The target was a MoaD/ThiS family protein from Flavobacteriaceae, a member of a group of small sulfur carriers with a ubiquitin-like fold. Its binding site combined a largely hydrophobic face of beta strands with neighbouring loops and the C-terminal tail.

Target sequence: MEITILTFGILSDLLEKEEFQVQLTPEMNVLNFKQYLLENFSKLNGYSNFSVAINETYASDDTIIKEKDIIALIPPVSGG

Starting nanobody (VHH) sequence: EVQLVESGGGLVQAGGSLRLSCVASGIIIEGKLMAWYRQPPGNERDWVATILQGRTNYADSVKGRFTVSRDNAKNTLYLQMNSLEPEDTATYYCWDFRNRIWGQGTLVTVSS

Here is the predicted structure of the unmutated complex.
């Protein structure tokens, strides 16, 4: 399934992209997605504490990613 | 049609404060992912802050000095900028995640 990823702040710098698409296995959850990112983008090592939001809603590790979802990678929460 | 209009920029002395506004039309911003970016003269656009639901996140360079908020009744996003430094000089843009659109920008110049 094709998924659009948007990044913010340091995550954009580390990934060198503000927006890109990836092909993921069907029924992948957020936890597995985070592991995929760490395995495929080694510069994220040391910054694994980012948040994942799917379609403008913060997601838990158990949340299933669906075709055409738009994912935001948000740097760690401050002031929250 | 979705539109974002930034305002509130201007010339301010270092150490001063300024509040930027971003009035949205064509969408309701309550609860939505919105962001502030800035583009220093001659440089690329940099992320400043993000707000989603009740959480805000800031670039390290502005943390503790800038605050994002929104007024849902006015459908307006704010950026309160305190303790301004010359390095904060830039055109500031608000950004809407859902439609991936920018406003026209508002220029902030911080003099030393």
């Amino acid at each position: 399934m094709e998924i659009t990823i948007l990044t913010f702040g340091i995550l954009s710098d580390l990934l060198e992209k503000e927006e890109f698409q990836v092909q993921l296995t069907p029924e992948m959850n957020v936890l597995n997605f985070k592991q995929y990112l760490l395995e495929n983008f080694s510069k994220l090592n040391g910054y694994s504490n980012f948040s994942v939001a799917i379609n403008e809603t913060y997601a838990s590790d158990d949340t299933i990613i669906k075709e055409k979802d738009i994912i935001a990678l948000i740097p760690p929460v401050s002031g929250g | 049609e979705v539109q974002l209009v930034e305002s509130g920029g201007g010339l301010v002395q270092a150490g001063g404060s300024l509040r930027l506004s971003c009035v949205a039309s064509g969408i309701i911003i309550e609860g939505k992912l919105m962001a502030w970016y800035r583009q220093p003269p001659g440089n690329e656009r940099d992320w400043v802050a993000t707000i989603l639901q009740g959480r805000t996140n800031y670039a390290d360079s502005v943390k503790g000095r800038f605050t994002v908020s929104r007024d849902n009744a006015k459908n307006t996003l704010y950026l309160q900028m305190n303790s301004l430094e010359p390095e904060d000089t830039a055109t500031y843009y608000c950004w809407d995640f859902r439609n991936r659109i920018w406003g026209q920008g508002t220029l902030v110049t911080v003099s030393s």

Residues are numbered sequentially along each chain, not by an antibody scheme. All structures and outcomes here were computed from a model, and although plausible, they were not verified by measurement.

In the starting nanobody, Leu33, Tyr37, Trp47 and Trp95 gathered around target Phe8. From CDR2, Leu52 and Arg55 met target Tyr58, and Asn57 met target Ile74. From CDR3, Phe97 covered target Leu6, Glu56, Ile70 and Ala72, while Arg100 formed a salt bridge with target Glu19. Each candidate was made from and compared with the template, meaning the best design up to that point.

## Candidate 1: positions 33 and 98

The mutations p.Leu33His and p.Arg98Asn were predicted to weaken binding greatly. Leu33, in CDR1, had rested against target Phe8 and made a backbone hydrogen bond to target Glu56, which Arg98 in CDR3 only grazed. The candidate could not be placed reliably and was dropped. Polar histidine may have suited the phenyl ring poorly, although neither mutation was tested alone.

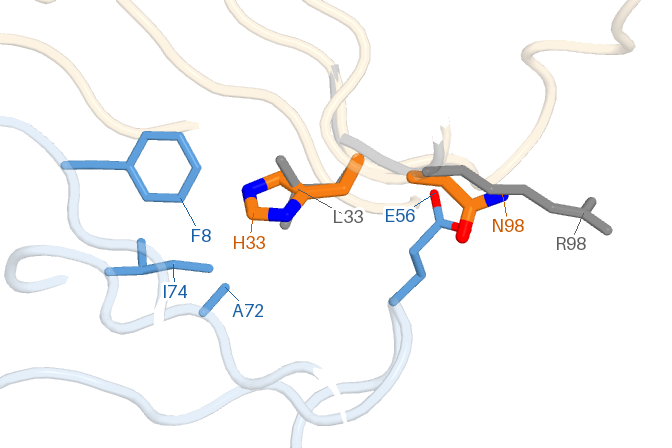
The mutations p.Leu33His and p.Arg98Asn are overlaid on the template's pose near target Phe8 and Glu56, with old side chains gray, new ones orange and target residues blue. Each close-up shows one of several predicted models, with close polar atoms joined by dashes; the description keeps to bonds found in a majority of the models.

## Candidate 2: positions 33 and 52

Combining p.Leu33Ile with p.Leu52Asn gave a large predicted loss, and the template stood. Leu52 had lain against target Glu56 and Tyr58, and no dependable new contacts emerged. Asparagine offers less nonpolar surface to a tyrosine, while isoleucine branches nearer the backbone than leucine and may have fitted target Phe8 less well.

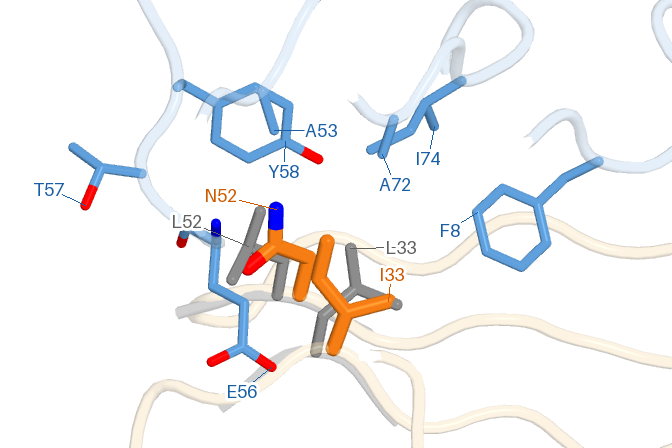
The mutations p.Leu33Ile and p.Leu52Asn are shown with target Phe8, Glu56 and Tyr58.

## Candidate 3: positions 52 and 98

The pair p.Leu52Lys and p.Arg98Tyr was strongly disfavored by the calculation and was not kept. Both original residues lay near target Glu56, so a lysine might have seemed complementary, but the model found no convincing arrangement. Losing leucine's contact with target Tyr58 possibly outweighed any charge attraction.

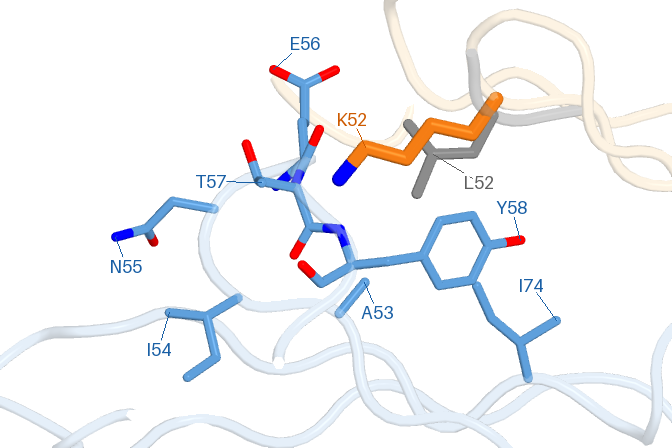
The mutation p.Leu52Lys is overlaid on the template's pose beside target Glu56, Thr57 and Tyr58.

## Candidate 4: positions 56, 57 and 97

Together, p.Thr56Gln, p.Asn57His and p.Phe97Leu were predicted to strengthen binding, and this candidate became the template. Whereas Asn57 had met only target Ile74, His57 also lay against target Tyr58 and Val77, and hydrogen-bonded to that tyrosine and the backbone of target Pro75. Its flat ring, with polar nitrogens, appeared well suited to this mixed surface. Gln56 replaced a marginal touch on target Val77 with a hydrogen bond between its own backbone and that of target Ser78.

The smaller Leu97 kept target Leu6 and Glu56 but gave up Ile70 and Ala72. Elsewhere, binder Thr50 reached target Ile74, and target Tyr58 gained contact with binder Gln53 and a backbone hydrogen bond from Leu52. Binder Asp96 no longer sat near the like-charged target Glu56. No single mutation could be credited.

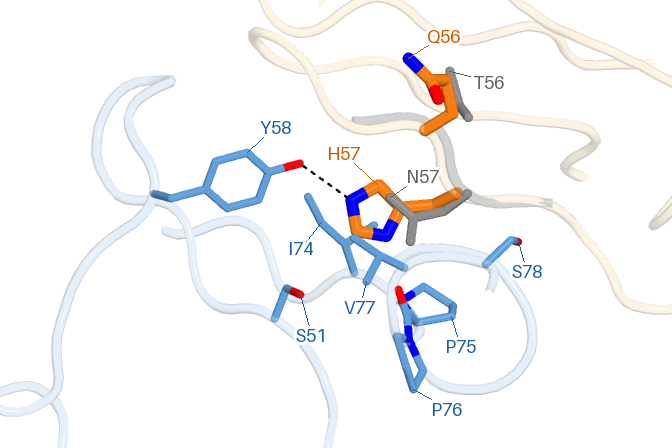
The mutations p.Asn57His and p.Thr56Gln are shown with target Tyr58 and Ile74 through Ser78.

## Candidate 5: positions 52 and 55

With p.Leu52Ile and p.Arg55Met, predicted binding was much weaker, so neither was retained. Both template residues had touched target Tyr58, and Arg55 also reached target Val77. The new binding geometry was uncertain, but since both replacements were hydrophobic, nonpolar character alone seemed insufficient here.

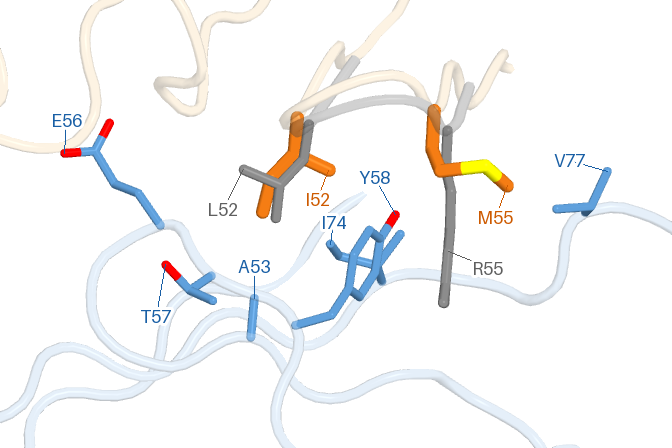
The mutations p.Leu52Ile and p.Arg55Met appear beside target Glu56, Tyr58 and Val77.

## Candidate 6: positions 54 and 58

The CDR2 mutations p.Gly54Lys and p.Tyr58His produced a predicted gain and were carried forward. Binder Tyr58 had simply leaned on target Ser78, whereas His58 hydrogen-bonded to it through both backbone and side chain. Lys54 brushed target Gly80, where glycine had made no lasting contact.

Binder Gln56 added contact and backbone pairing with target Gly79, and His57 bonded to the backbone of target Val77, although Gln53 left target Tyr58. Closer hydrogen bonding along the tail plausibly explained the gain, but the mutations were not separated.

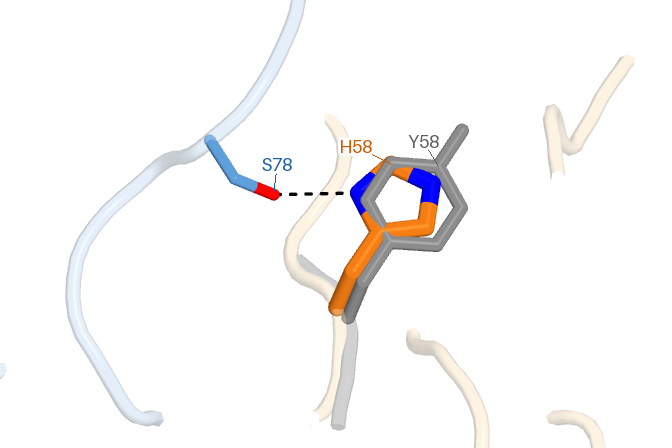
The mutation p.Tyr58His is shown with target Ser78.

## Candidate 7: positions 35, 57 and 100

The set p.Ala35Thr, p.His57Arg and p.Arg100Lys was predicted to be very harmful and was discarded. Ala35 had lightly touched target Phe8, His57 had linked target Tyr58 to the tail, and Arg100 had paired with target Glu19. Without a trustworthy complex the cause remained open, though a long, flexible arginine seemed unlikely to reproduce histidine's compact network.

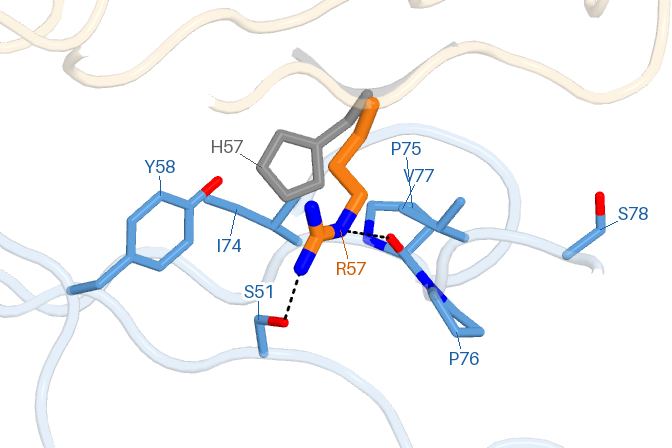
The mutation p.His57Arg appears among target Tyr58, Ile74, Pro75 and Val77.

## Candidate 8: positions 33 and 52

Introducing p.Leu33Phe and p.Leu52Pro led to a large predicted loss, leaving the template unchanged. The leucines had made backbone hydrogen bonds to target Glu56 and Tyr58, respectively, and their replacements could not be located with confidence. Phenylalanine may have crowded target Phe8, while proline, which restricts the backbone and lacks an amide hydrogen, may have distorted CDR2.

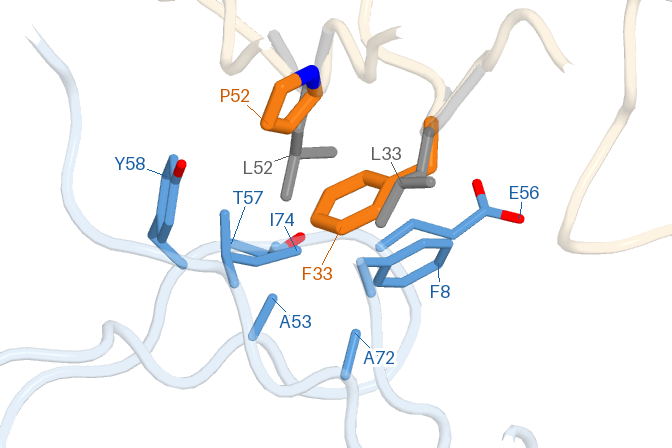
The mutations p.Leu33Phe and p.Leu52Pro are drawn with target Phe8, Glu56 and Tyr58.

## Candidate 9: positions 56 and 57

The reversions p.Gln56Thr and p.His57Asn made predicted binding far weaker and were rejected. Thr56 lost the backbone pairing with target Ser78 and Gly79 and merely skimmed the tail, while Asn57 kept only target Ile74. Binder Thr50 left target Ile74, Arg55 left target Val77, and His58 lost its backbone bond to target Ser78. Because Leu97 remained, this comparison showed that the Gln56 and His57 pair mattered in its own right, probably by also seating its neighbours.

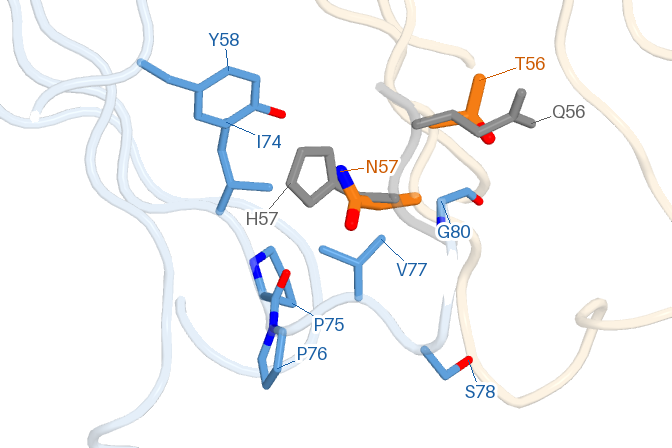
The mutations p.His57Asn and p.Gln56Thr are shown with target Tyr58, Ile74, Val77 and Ser78.

## Candidate 10: positions 52 and 55

Pairing p.Leu52Tyr with p.Arg55Leu was heavily disfavored by the calculation, and the template was kept. The old residues had spanned target Glu56, Tyr58 and Val77, and no credible interface replaced theirs. Tyrosine may have been too bulky, or leucine too short to cover arginine's reach.

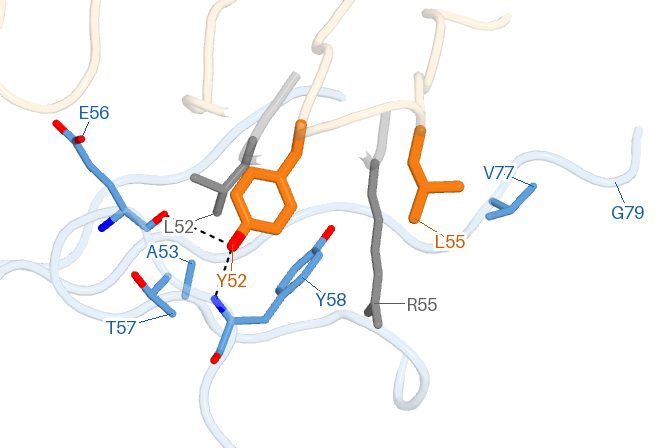
The mutations p.Leu52Tyr and p.Arg55Leu appear near target Glu56, Tyr58 and Val77.

## Candidate 11: positions 33 and 58

The mutations p.Leu33Lys and p.His58Tyr were predicted to weaken binding sharply and were set aside. They put a charge where leucine had met target Phe8 and removed the histidine bonded to target Ser78, leaving the complex unresolved. Earlier templates had accommodated binder Tyr58, so suspicion fell mainly on the lysine.

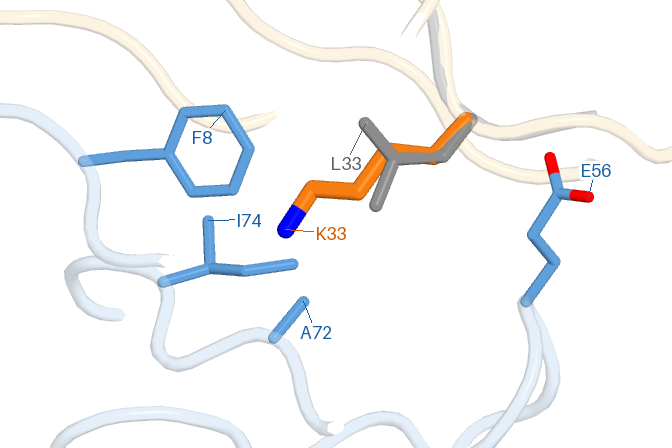
The mutation p.Leu33Lys is overlaid on the template's pose near target Phe8 and Glu56.

## Candidate 12: positions 33 and 52

For p.Leu33Arg with p.Leu52Met, the predicted loss was large, and neither was adopted. Both leucines had bordered target Glu56, yet offering it a positive partner yielded no reliable orientation. Arginine probably matched the adjacent target Phe8 poorly, and flexible methionine may not have reproduced leucine's fit against target Tyr58.

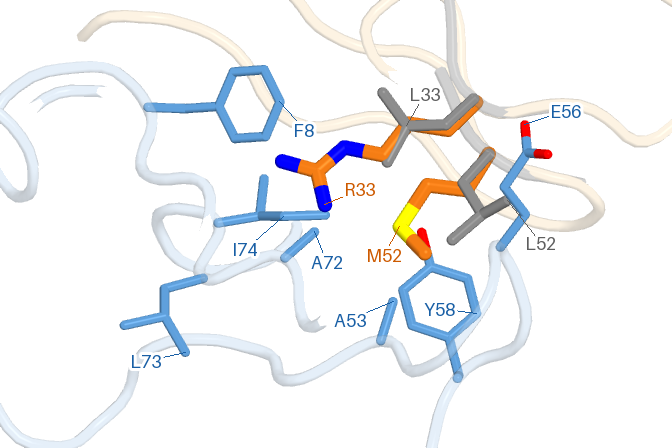
The mutations p.Leu33Arg and p.Leu52Met are overlaid on the template's pose beside target Phe8, Glu56 and Tyr58.

## Candidate 13: positions 55 and 97

The combination of p.Arg55Tyr and p.Leu97Ala was predicted to be very harmful, so the template remained. Tyr55 held target Tyr58 but lost target Val77, while Ala97 left target Glu56 and scarcely reached target Leu6. Binder Gln56 lost its backbone pairing with the tail, Thr50 left target Ile74, and Asp96 again approached target Glu56. A new salt bridge from Arg98 to that glutamate and added contact between Arg100 and target Glu19 did not compensate, suggesting that overall fit mattered more than charge pairing.

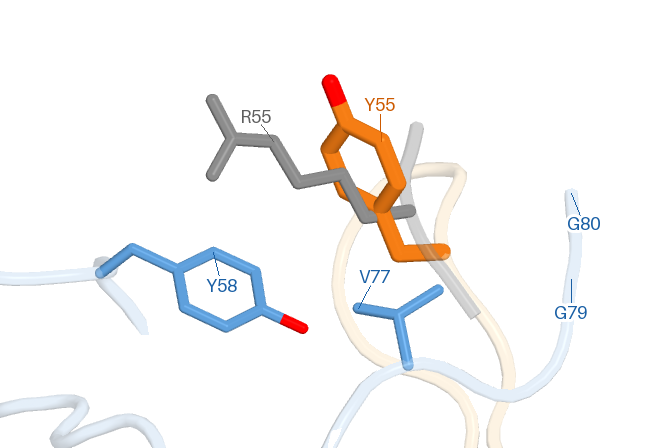
The mutation p.Arg55Tyr is shown with target Tyr58, Val77, Gly79 and Gly80.

## Candidate 14: positions 52 and 55

After p.Leu52Tyr and p.Arg55Asn, predicted binding was much weaker, and the candidate was dropped. Nothing dependable took the place of the old contacts around target Tyr58. Tyr52 had now fared poorly with both a polar and a nonpolar partner, consistent with crowding, although each candidate also lacked Arg55.

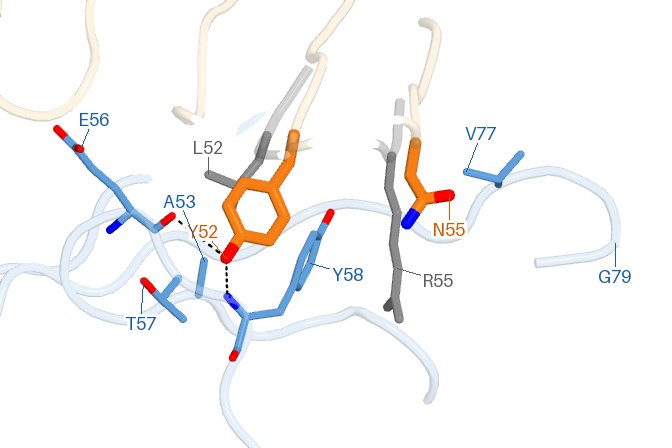
The mutations p.Leu52Tyr and p.Arg55Asn are drawn beside target Glu56, Tyr58 and Val77.

## Candidate 15: positions 33, 50 and 55

The set p.Leu33Phe, p.Thr50Ser and p.Arg55Gly was strongly disfavored by the calculation and went no further. It enlarged the residue facing target Phe8, trimmed the one on target Ile74, and removed the side chain spanning target Tyr58 and Val77. The model settled on no clear binding mode, and any of these changes could have contributed.

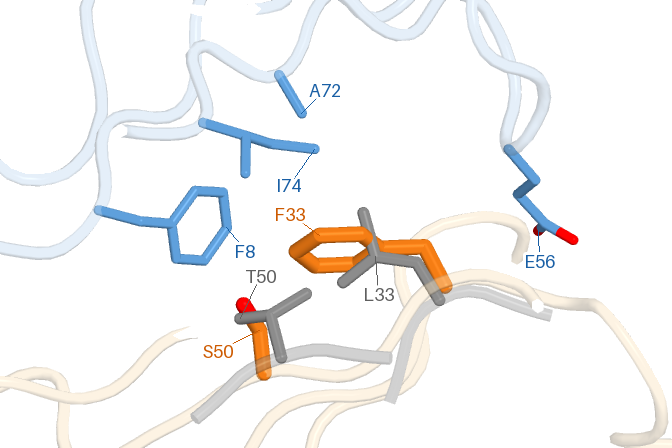
The mutations p.Leu33Phe and p.Thr50Ser appear with target Phe8, Glu56 and Ile74.

## Candidate 16: positions 30 and 98

The mutations p.Glu30Asp and p.Arg98Glu were predicted to be helpful, and both entered the template. Position 30, in CDR1, made no persistent target contact before or after. Arg98 had only grazed target Glu56, whereas Glu98 placed a like charge near it, and binder Lys32 lost its contact with that residue. These contacts did not explain the gain.

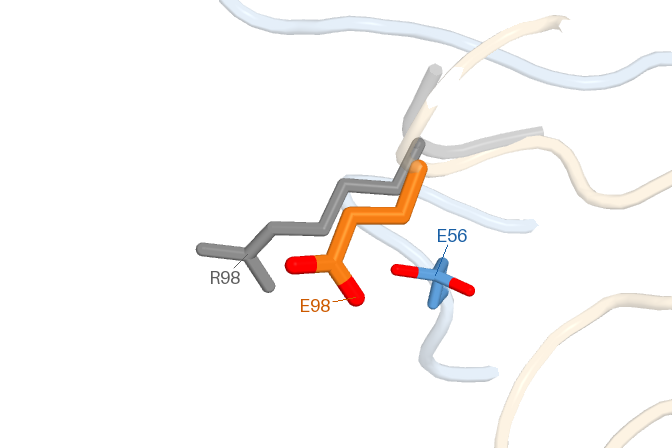
The mutation p.Arg98Glu is shown with target Glu56.

## The final design and what the predictions favored

Candidate 16 was the best design overall, with far stronger predicted binding than the start and a confidently modelled interface. It carried p.Glu30Asp, p.Gly54Lys, p.Thr56Gln, p.Asn57His, p.Tyr58His, p.Phe97Leu and p.Arg98Glu.

Final sequence: EVQLVESGGGLVQAGGSLRLSCVASGIIIDGKLMAWYRQPPGNERDWVATILQKRQHHADSVKGRFTVSRDNAKNTLYLQMNSLEPEDTATYYCWDLENRIWGQGTLVTVSS

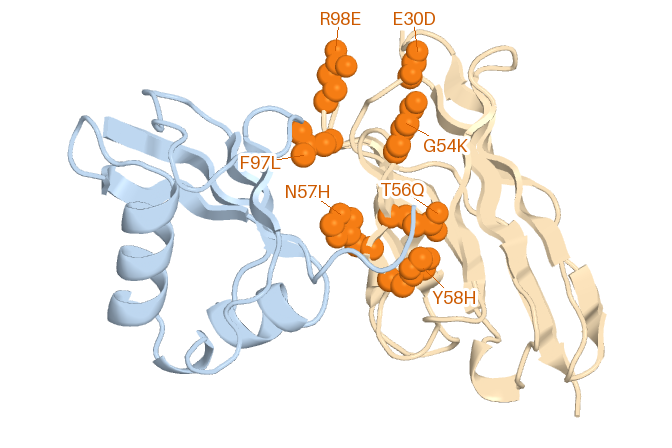
The whole final complex is shown with the target pale blue, the binder pale orange and side chains that differ from the start as orange spheres.

The predictions favored a binder that covered the hydrophobic strands and hydrogen-bonded along the tail. Binder Leu33, Trp47 and Trp95 supplied nonpolar surface around target Phe8, Leu97 met target Leu6, and Thr50 met target Ile74. Leu52 and the long Arg55 side chain lay against target Tyr58, while Arg100 supplied a positive partner for target Glu19. Along the tail, the calculation preferred Gln56, pairing through its backbone, followed by compact, hydrogen-bonding histidines at 57 and 58.

The predictions argued against reverting Gln56 and His57 together, and against replacing Leu33, Leu52 or Arg55. Every candidate that altered one of those last residues suffered a large predicted loss, even with conservative replacements, although each carried more than one mutation. They also gave no support to trading hydrophobic fit for a positive charge near target Glu56.